Side-chain requirements of a minibinder directed at RsfS

The site considered here on the bacterial ribosomal silencing factor RsfS posed a problem of mixed chemistry. Aromatic and aliphatic side chains from its helices, strands and loops lay among acidic ones, so a binder had to cover nonpolar surface while accommodating carboxylates, which are costly to remove from water.

Target sequence: MKSLKQFMIDVLEDNKAENIISINVKNKSSITDIMILVSGRSTRHVQSIADNLINKLKKNKIKPLGIEGYSQSEWILIDYGDILIHVMHPDAREFYSIEKLWDESLQSDGLIYQ

Starting design, an 83-residue minibinder: MSPAVQKAMKEGLAAAEAMVQKYLDENPDNEDPADTKAEVEKITAILLSKLTYFPGSVLEPLAIFFRKMIFRIFRFFYRKRKR

Predicted complex (target, then binder):
């Protein structure tokens, strides 16, 4: 049986999301437990990845608590509560370097390539 | 990203969390999403006002970052509050 995290990663992979990483931020951030970061090749691809993830989880009765950045689609944040999904254009991903905010403890708990 | 920008992001998030907590402590009855949007913009503006030494090419992305994170911080505290 798959965890929600692994189900999300599988959907992201099926949609050709690139550079998928999973960061365990429990005890380092008050706002969530896990952050998943992925890249899309273009803003259109970023939007498509987000749409397909949301639709697939909806079919499994799981809805996001919030979505930010959809209209611009350079960086879409999808809030699933304990898991935050960041779908980013490579330029935005490089600029923000979100993973570095907790850098000393970037964990490879997400063998995030497959 | 430069170390200075990364430091601004980290310190800004910590400040934002404190400002959200203070707002909610002062407004215990407020659960209106419209008030949340206005407060997100206020907190973002305050954070950016402390960072004018960065050029606009950095400030604009930082505004986007802060807005996204502050909305998330509000949702976290609203959820905690309803427990």
């Amino acid at each position: 049986m798959k965890s929600l995290k692994q189900f999300m990663i599988d959907v992201l992979e099926d949609n050709k999301a690139e550079n998928i990483i999973s960061i365990n931020v429990k005890n380092k951030s008050s706002i969530t437990d896990i952050m998943i970061l992925v890249s899309g090749r273009s803003t259109r691809h970023v939007q498509s990845i987000a749409d397909n993830l949301i639709n697939k989880l909806k079919k499994n009765k799981i809805k996001p608590l919030g979505i930010e950045g959809y209209s611009q689609s350079e960086w879409i944040l999808i809030d699933y509560g304990d898991i935050l999904i960041h779908v980013m254009h490579p330029d935005a991903r490089e600029f923000y370097s979100i993973e570095k905010l907790w850098d000393e403890s970037l964990q490879s708990d997400g063998l995030i390539y497959q | 990203m430069s170390p200075a920008v990364q430091k601004a992001m980290k310190e800004g998030l910590a400040a934002a969390e404190a400002m959200v907590q203070k707002y909610l402590d002062e407004n215990p009855d407020n659960e209106d999403p419209a008030d949340t949007k206005a407060e997100v913009e206020k907190i973002t503006a305050i954070l950016l006002s402390k960072l004018t030494y960065f050029p606009g090419s950095v400030l604009e992305p930082l505004a986007i970052f802060f807005r996204k994170m502050i909305f998330r911080i509000f949702r976290f505290f609203y959820r905690k509050r309803k427990r």

All structures and effects on binding were computed with a model, and none was measured. The starting design met the target mainly through its first and third helices. Each candidate was made from the working design, meaning the best-ranked sequence up to that point, and was compared with it.

1. The first candidate carried tryptophan in place of Phe65 and tyrosine in place of Arg75. In helix 3, Phe65 had rested against target Trp75, Tyr96, Ile98 and Leu101, while Arg75 had lain along target Leu65 and Gly66 and formed salt bridges with target Glu68 and Asp79. Predicted binding was reduced. The tryptophan kept the old partners except Ile98, the tyrosine made no stable contact, and binder Met69 left target Trp75. The lost salt bridges were a plausible cause, although the effects of the two mutations could not be separated.

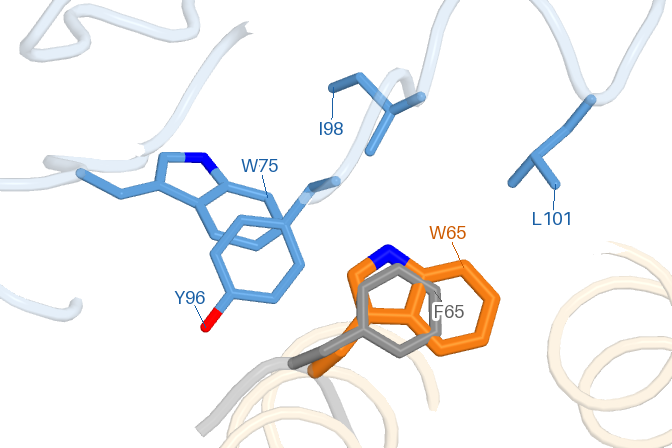
Tryptophan in place of Phe65 beside target Trp75, Tyr96, Ile98 and Leu101, with the old side chain gray, the new one orange and target residues blue. The close-ups each come from a single predicted structure, whose polar contacts are dashed; the text goes by what most predictions agree on, which may be fewer bonds.

2. Tyrosine was introduced in place of Met9, a helix 1 residue that had nestled against target Tyr96 and Leu101. Predicted binding fell sharply. The model could not place this candidate reliably, so it could only be inferred that a rigid ring fitted poorly where flexible methionine had lain.

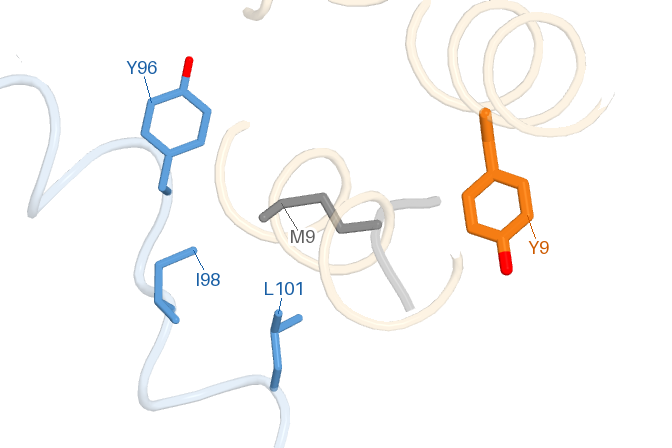
Tyrosine in place of Met9, overlaid on the earlier design's pose, with target Tyr96, Ile98 and Leu101.

3. Arginine in place of Glu17 reversed the charge of a helix 1 residue that had hydrogen-bonded to target Ser30. The result was a large reduction in predicted binding. No dependable pose emerged, but arginine would probably be a poor substitute for a carboxylate accepting a hydrogen bond from the serine.

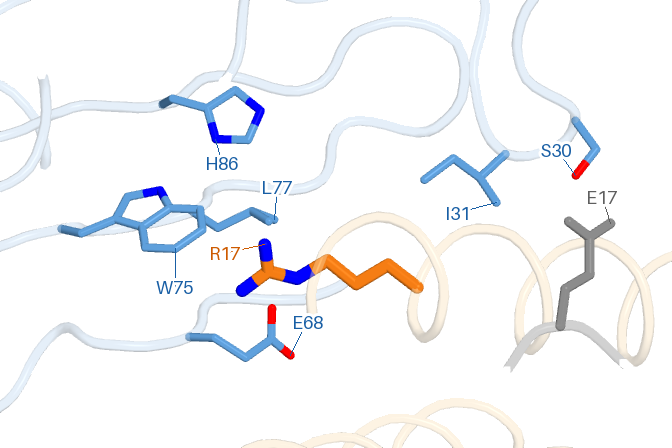
Arginine in place of Glu17, superimposed on the earlier pose, with target residues including Ser30, Ile31 and Trp75.

4. This candidate had leucine in place of Phe76, whose ring had extended from helix 3 over target loop residues Ser30 and Ile31. Predicted binding was reduced. Leucine reached the same residues, though binder Lys10 lost touch with target Leu101. The smaller side chain may have covered the loop less fully than the flat ring.

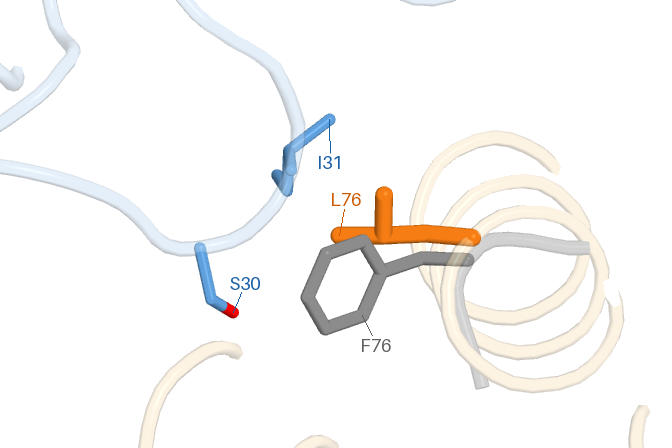
Leucine in place of Phe76, with target Ser30 and Ile31.

5. Proline was tried in place of Arg75, the salt-bridge partner of target Glu68 and Asp79. The mutation greatly reduced predicted binding and left the binder's position uncertain. Proline removed the charge and, lacking a backbone amide hydrogen, probably also distorted helix 3.

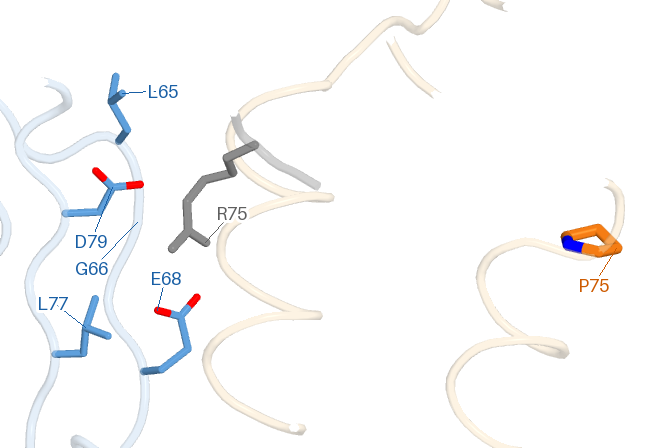
Proline in place of Arg75, overlaid on the earlier pose, with target Leu65, Gly66, Glu68, Leu77 and Asp79.

6. Phenylalanine in place of Glu17 put an aromatic ring at the position that had bonded to target Ser30. Predicted binding dropped steeply, and no reliable complex was obtained. Since a cationic and a nonpolar replacement had fared alike, loss of the glutamate and its hydrogen bond was the simplest interpretation.

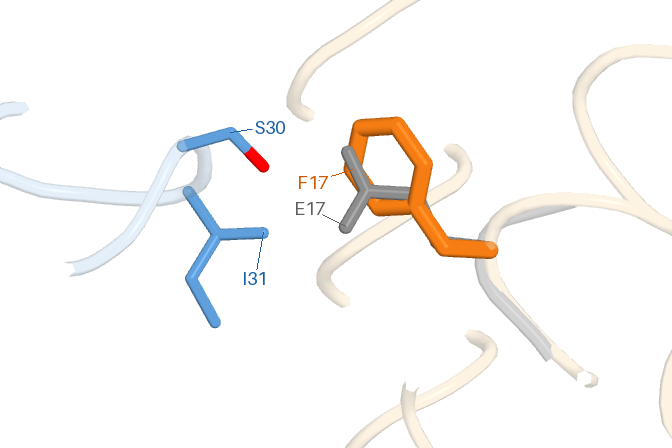
Phenylalanine in place of Glu17, superimposed on the earlier pose, with target Ser30 and Ile31.

7. Tryptophan in place of Arg72 was combined with isoleucine in place of Arg75. From helix 3, Arg72 had hydrogen-bonded to the backbone of target Ile31 and Gly81, touched target Leu84 and, like Arg75, paired with target Asp79. Together the mutations reduced predicted binding. Tryptophan lay against target Ile31, Leu77, Asp79 and Leu84, whereas isoleucine only grazed the aspartate. Binder Arg79 took up a salt bridge with that aspartate, and binder Phe76 reached target Thr32. Removal of Arg75 may again have been costly, but its share was not isolated.

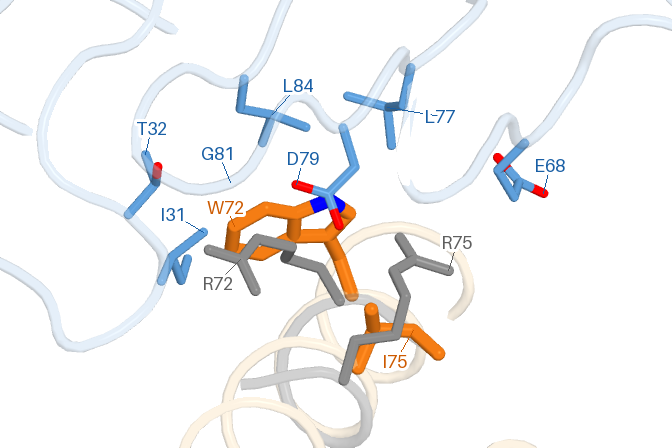
Tryptophan in place of Arg72 and isoleucine in place of Arg75, with target residues including Ile31, Glu68, Leu77, Asp79 and Leu84.

8. Isoleucine was placed at position 9, where the binder's methionine had spanned target Tyr96 and Leu101. Predicted binding declined. Isoleucine retained only the leucine contact, and binder Arg75 slipped away from target Leu65. Taken with the tyrosine result, this suggested that the position suited a long, unbranched side chain.

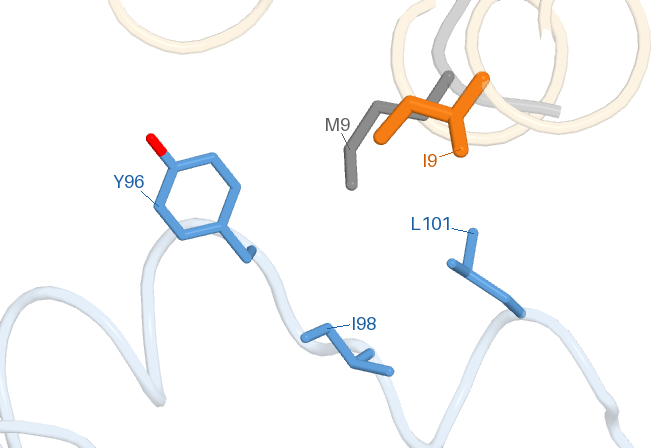
Isoleucine in place of Met9, with target Tyr96, Ile98 and Leu101.

9. Leucine in place of Phe65 altered the binder residue that had touched target Trp75, Tyr96, Ile98 and Leu101. A reduction in predicted binding followed. The new side chain kept the aromatic partners but no longer reached target Ile98 or Leu101, and the likely cost was packing lost with nothing gained elsewhere.

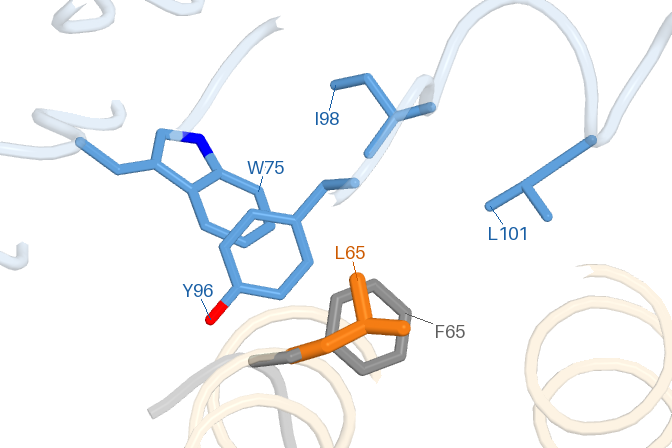
Leucine in place of Phe65, with target Trp75, Tyr96, Ile98 and Leu101.

10. Isoleucine in place of Glu17, the partner of target Ser30, accompanied valine in place of Phe65, which had occupied the patch around target Trp75 and Tyr96. Predicted binding was greatly reduced. The model settled on no trustworthy arrangement. Judging from the earlier mutations of Glu17, its loss could have sufficed, so the effect of valine remained unknown.

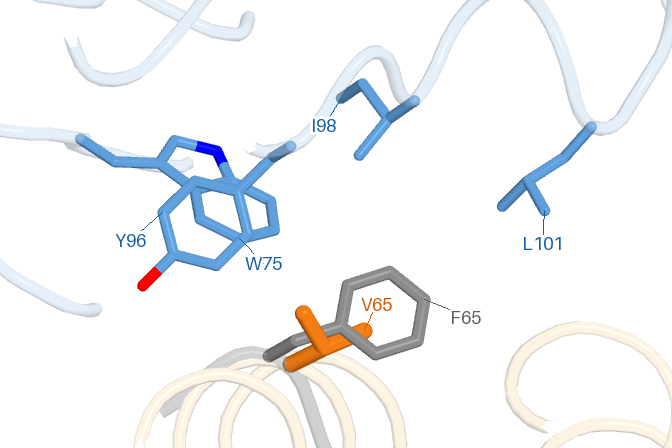
Valine in place of Phe65, with target Trp75, Tyr96, Ile98 and Leu101.

11. Glycine in place of Phe65 removed the side chain from that same patch, while lysine in place of Arg79 altered a helix 3 contact with target Leu65. Predicted binding was essentially unchanged, and the working design was retained. Lysine preserved the leucine contact, but glycine scarcely met target Trp75 and Tyr96. Binder Val5 and Val58 now touched target Phe95, while binder Lys10 and Pro61 lost their packing against target Leu101 and Tyr96, respectively. This rearrangement, or the lysine, may have offset the missing ring; the contacts did not settle the matter.

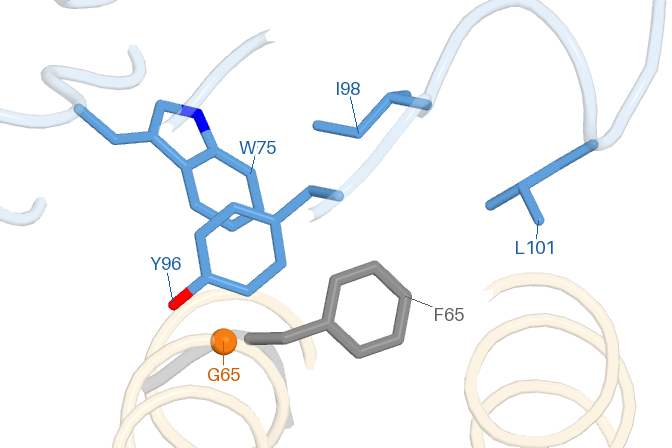
Glycine in place of Phe65, with target Trp75, Tyr96, Ile98 and Leu101.

12. Valine was tried in place of Arg72, which had made a salt bridge with target Asp79 and hydrogen bonds to the backbone of target Ile31 and Gly81. Predicted binding improved greatly, and this candidate became the working design. Valine gave up those polar interactions and sat against target Leu77, Asp79 and Leu84, while binder Met69 lost contact with target Trp75. A compact hydrophobic group probably suited this largely aliphatic spot, where arginine's bonds may not have repaid the cost of burying its charge. Unlike the candidate with tryptophan here, this one also kept binder Arg75 to pair with the aspartate.

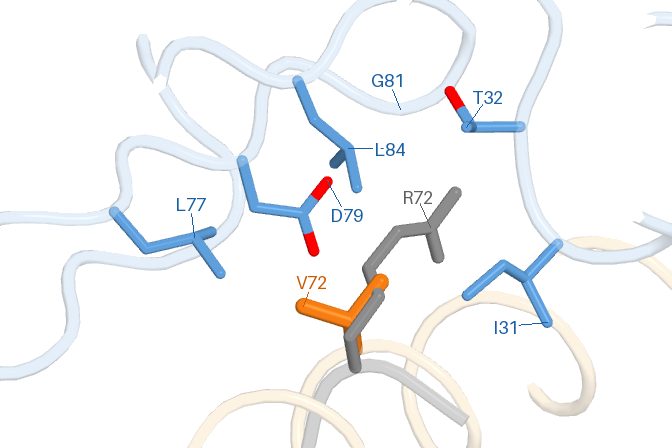
Valine in place of Arg72, with target Ile31, Thr32, Leu77, Asp79, Gly81 and Leu84.

13. Lysine in place of Pro61 was paired with glutamine in place of Arg83. Pro61, in helix 3, had leaned on target Phe95 and Tyr96 and made a backbone hydrogen bond to the latter; the terminal Arg83 had made no persistent contact. Predicted binding was improved, and both mutations joined Val72 in the working design. Lysine kept proline's interactions and glutamine likewise had no steady partner, so the contacts at these positions neither explained the gain nor assigned it to one mutation.

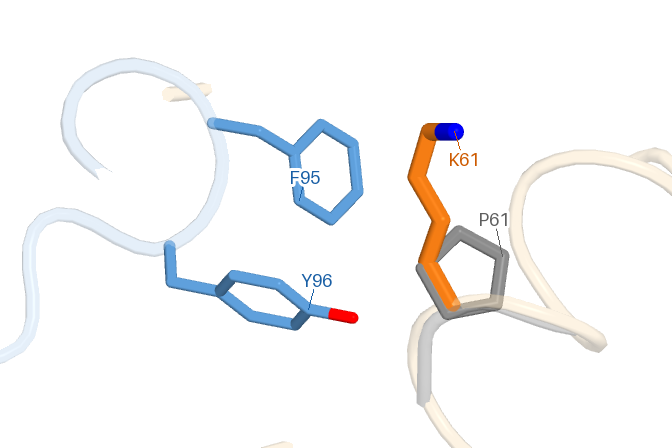
Lysine in place of Pro61, with target Phe95 and Tyr96.

14. Valine in place of Lys61 again changed the residue facing target Phe95 and Tyr96. This reduced predicted binding. The local packing and backbone hydrogen bond persisted, but binder Lys68 lost contact with target Leu77. The β-branched valine may have subtly altered how helix 3 was seated.

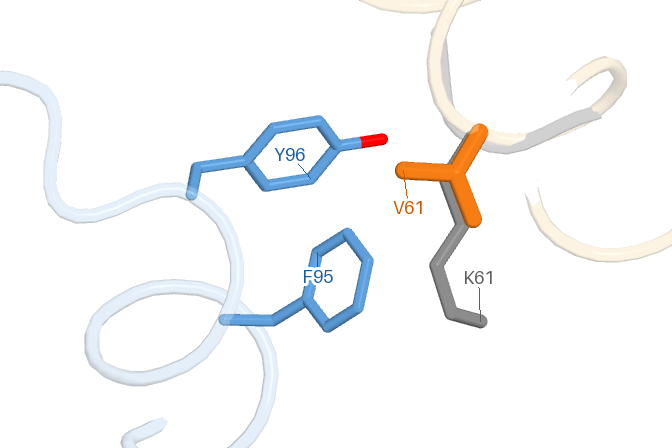
Valine in place of Lys61, with target Phe95 and Tyr96.

15. Glutamine in place of Met1 came with arginine in place of Phe71. In the working design, the N-terminal methionine had touched target Tyr96 and Ser97, and Phe71 in helix 3 had lain against target Glu68. Predicted binding stayed about the same, and neither mutation was kept. Glutamine met target Phe95, arginine added a salt bridge with target Glu68, and binder Gln6 moved its hydrogen bond from the backbone of target Lys100 to that of Tyr96. The new ion pair may have been worth little, or the two mutations may have cancelled.

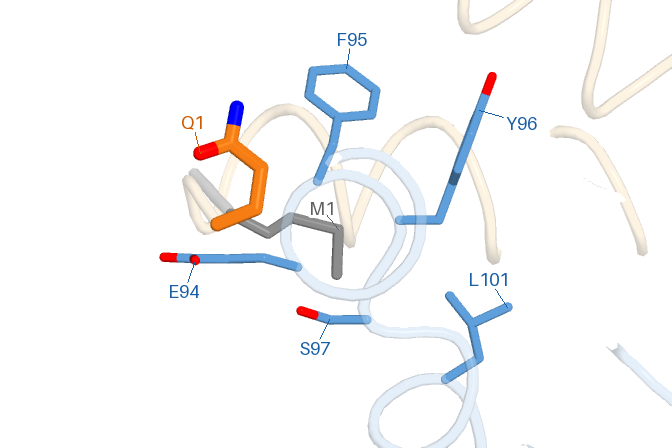
Glutamine in place of Met1, with target Glu94, Phe95, Tyr96, Ser97 and Leu101.

16. Arginine was introduced in place of Lys68, a helix 3 residue that had contacted target Glu68, Trp75 and Leu77 and hydrogen-bonded to the tryptophan's backbone. There was no appreciable change in predicted binding, and lysine was retained. Arginine preserved all but the leucine contact, suggesting that either long, cationic donor could serve.

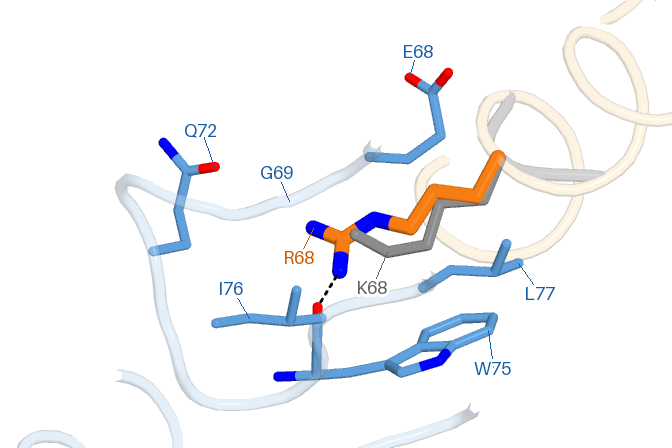
Arginine in place of Lys68, with target residues including Glu68, Trp75 and Leu77.

The best design overall was candidate 13, with lysine in place of Pro61, valine in place of Arg72 and glutamine in place of Arg83. Its predicted binding was greatly improved over the start, and its interface was modelled with confidence.

Final sequence: MSPAVQKAMKEGLAAAEAMVQKYLDENPDNEDPADTKAEVEKITAILLSKLTYFPGSVLEKLAIFFRKMIFVIFRFFYRKRKQ

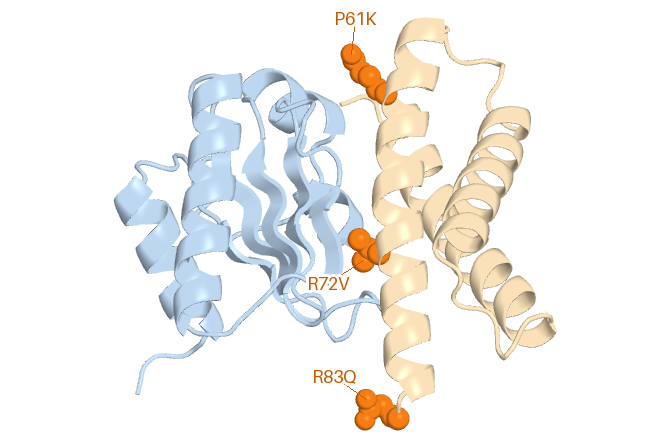
The whole final complex, with the target pale blue, the binder pale orange and side chains that differ from the start as orange spheres.

Taken together, the predictions favored a binder that met the target's nonpolar and acidic groups with separate side chains. The clearest preference was for compact, hydrophobic valine at binder position 72, against target Ile31, Leu77 and Leu84, with arginine kept at position 75 to pair with target Glu68 and Asp79. At the target loop bearing Ser30, they favored glutamate at binder position 17 for hydrogen bonding and phenylalanine at 76 for cover. Around target Tyr96, they favored flexible methionine at binder position 9, lysine over valine at 61, and phenylalanine over leucine at 65, although glycine there was tolerated alongside lysine at 79. Binder position 68 accepted either lysine or arginine.

The changes to avoid, as predicted, were chiefly replacement of binder Glu17, tyrosine at position 9 and proline at position 75. Salt bridges alone were a poor guide: a candidate that added one left predicted binding unchanged, whereas the largest predicted gain came from exchanging one for a small hydrophobic side chain.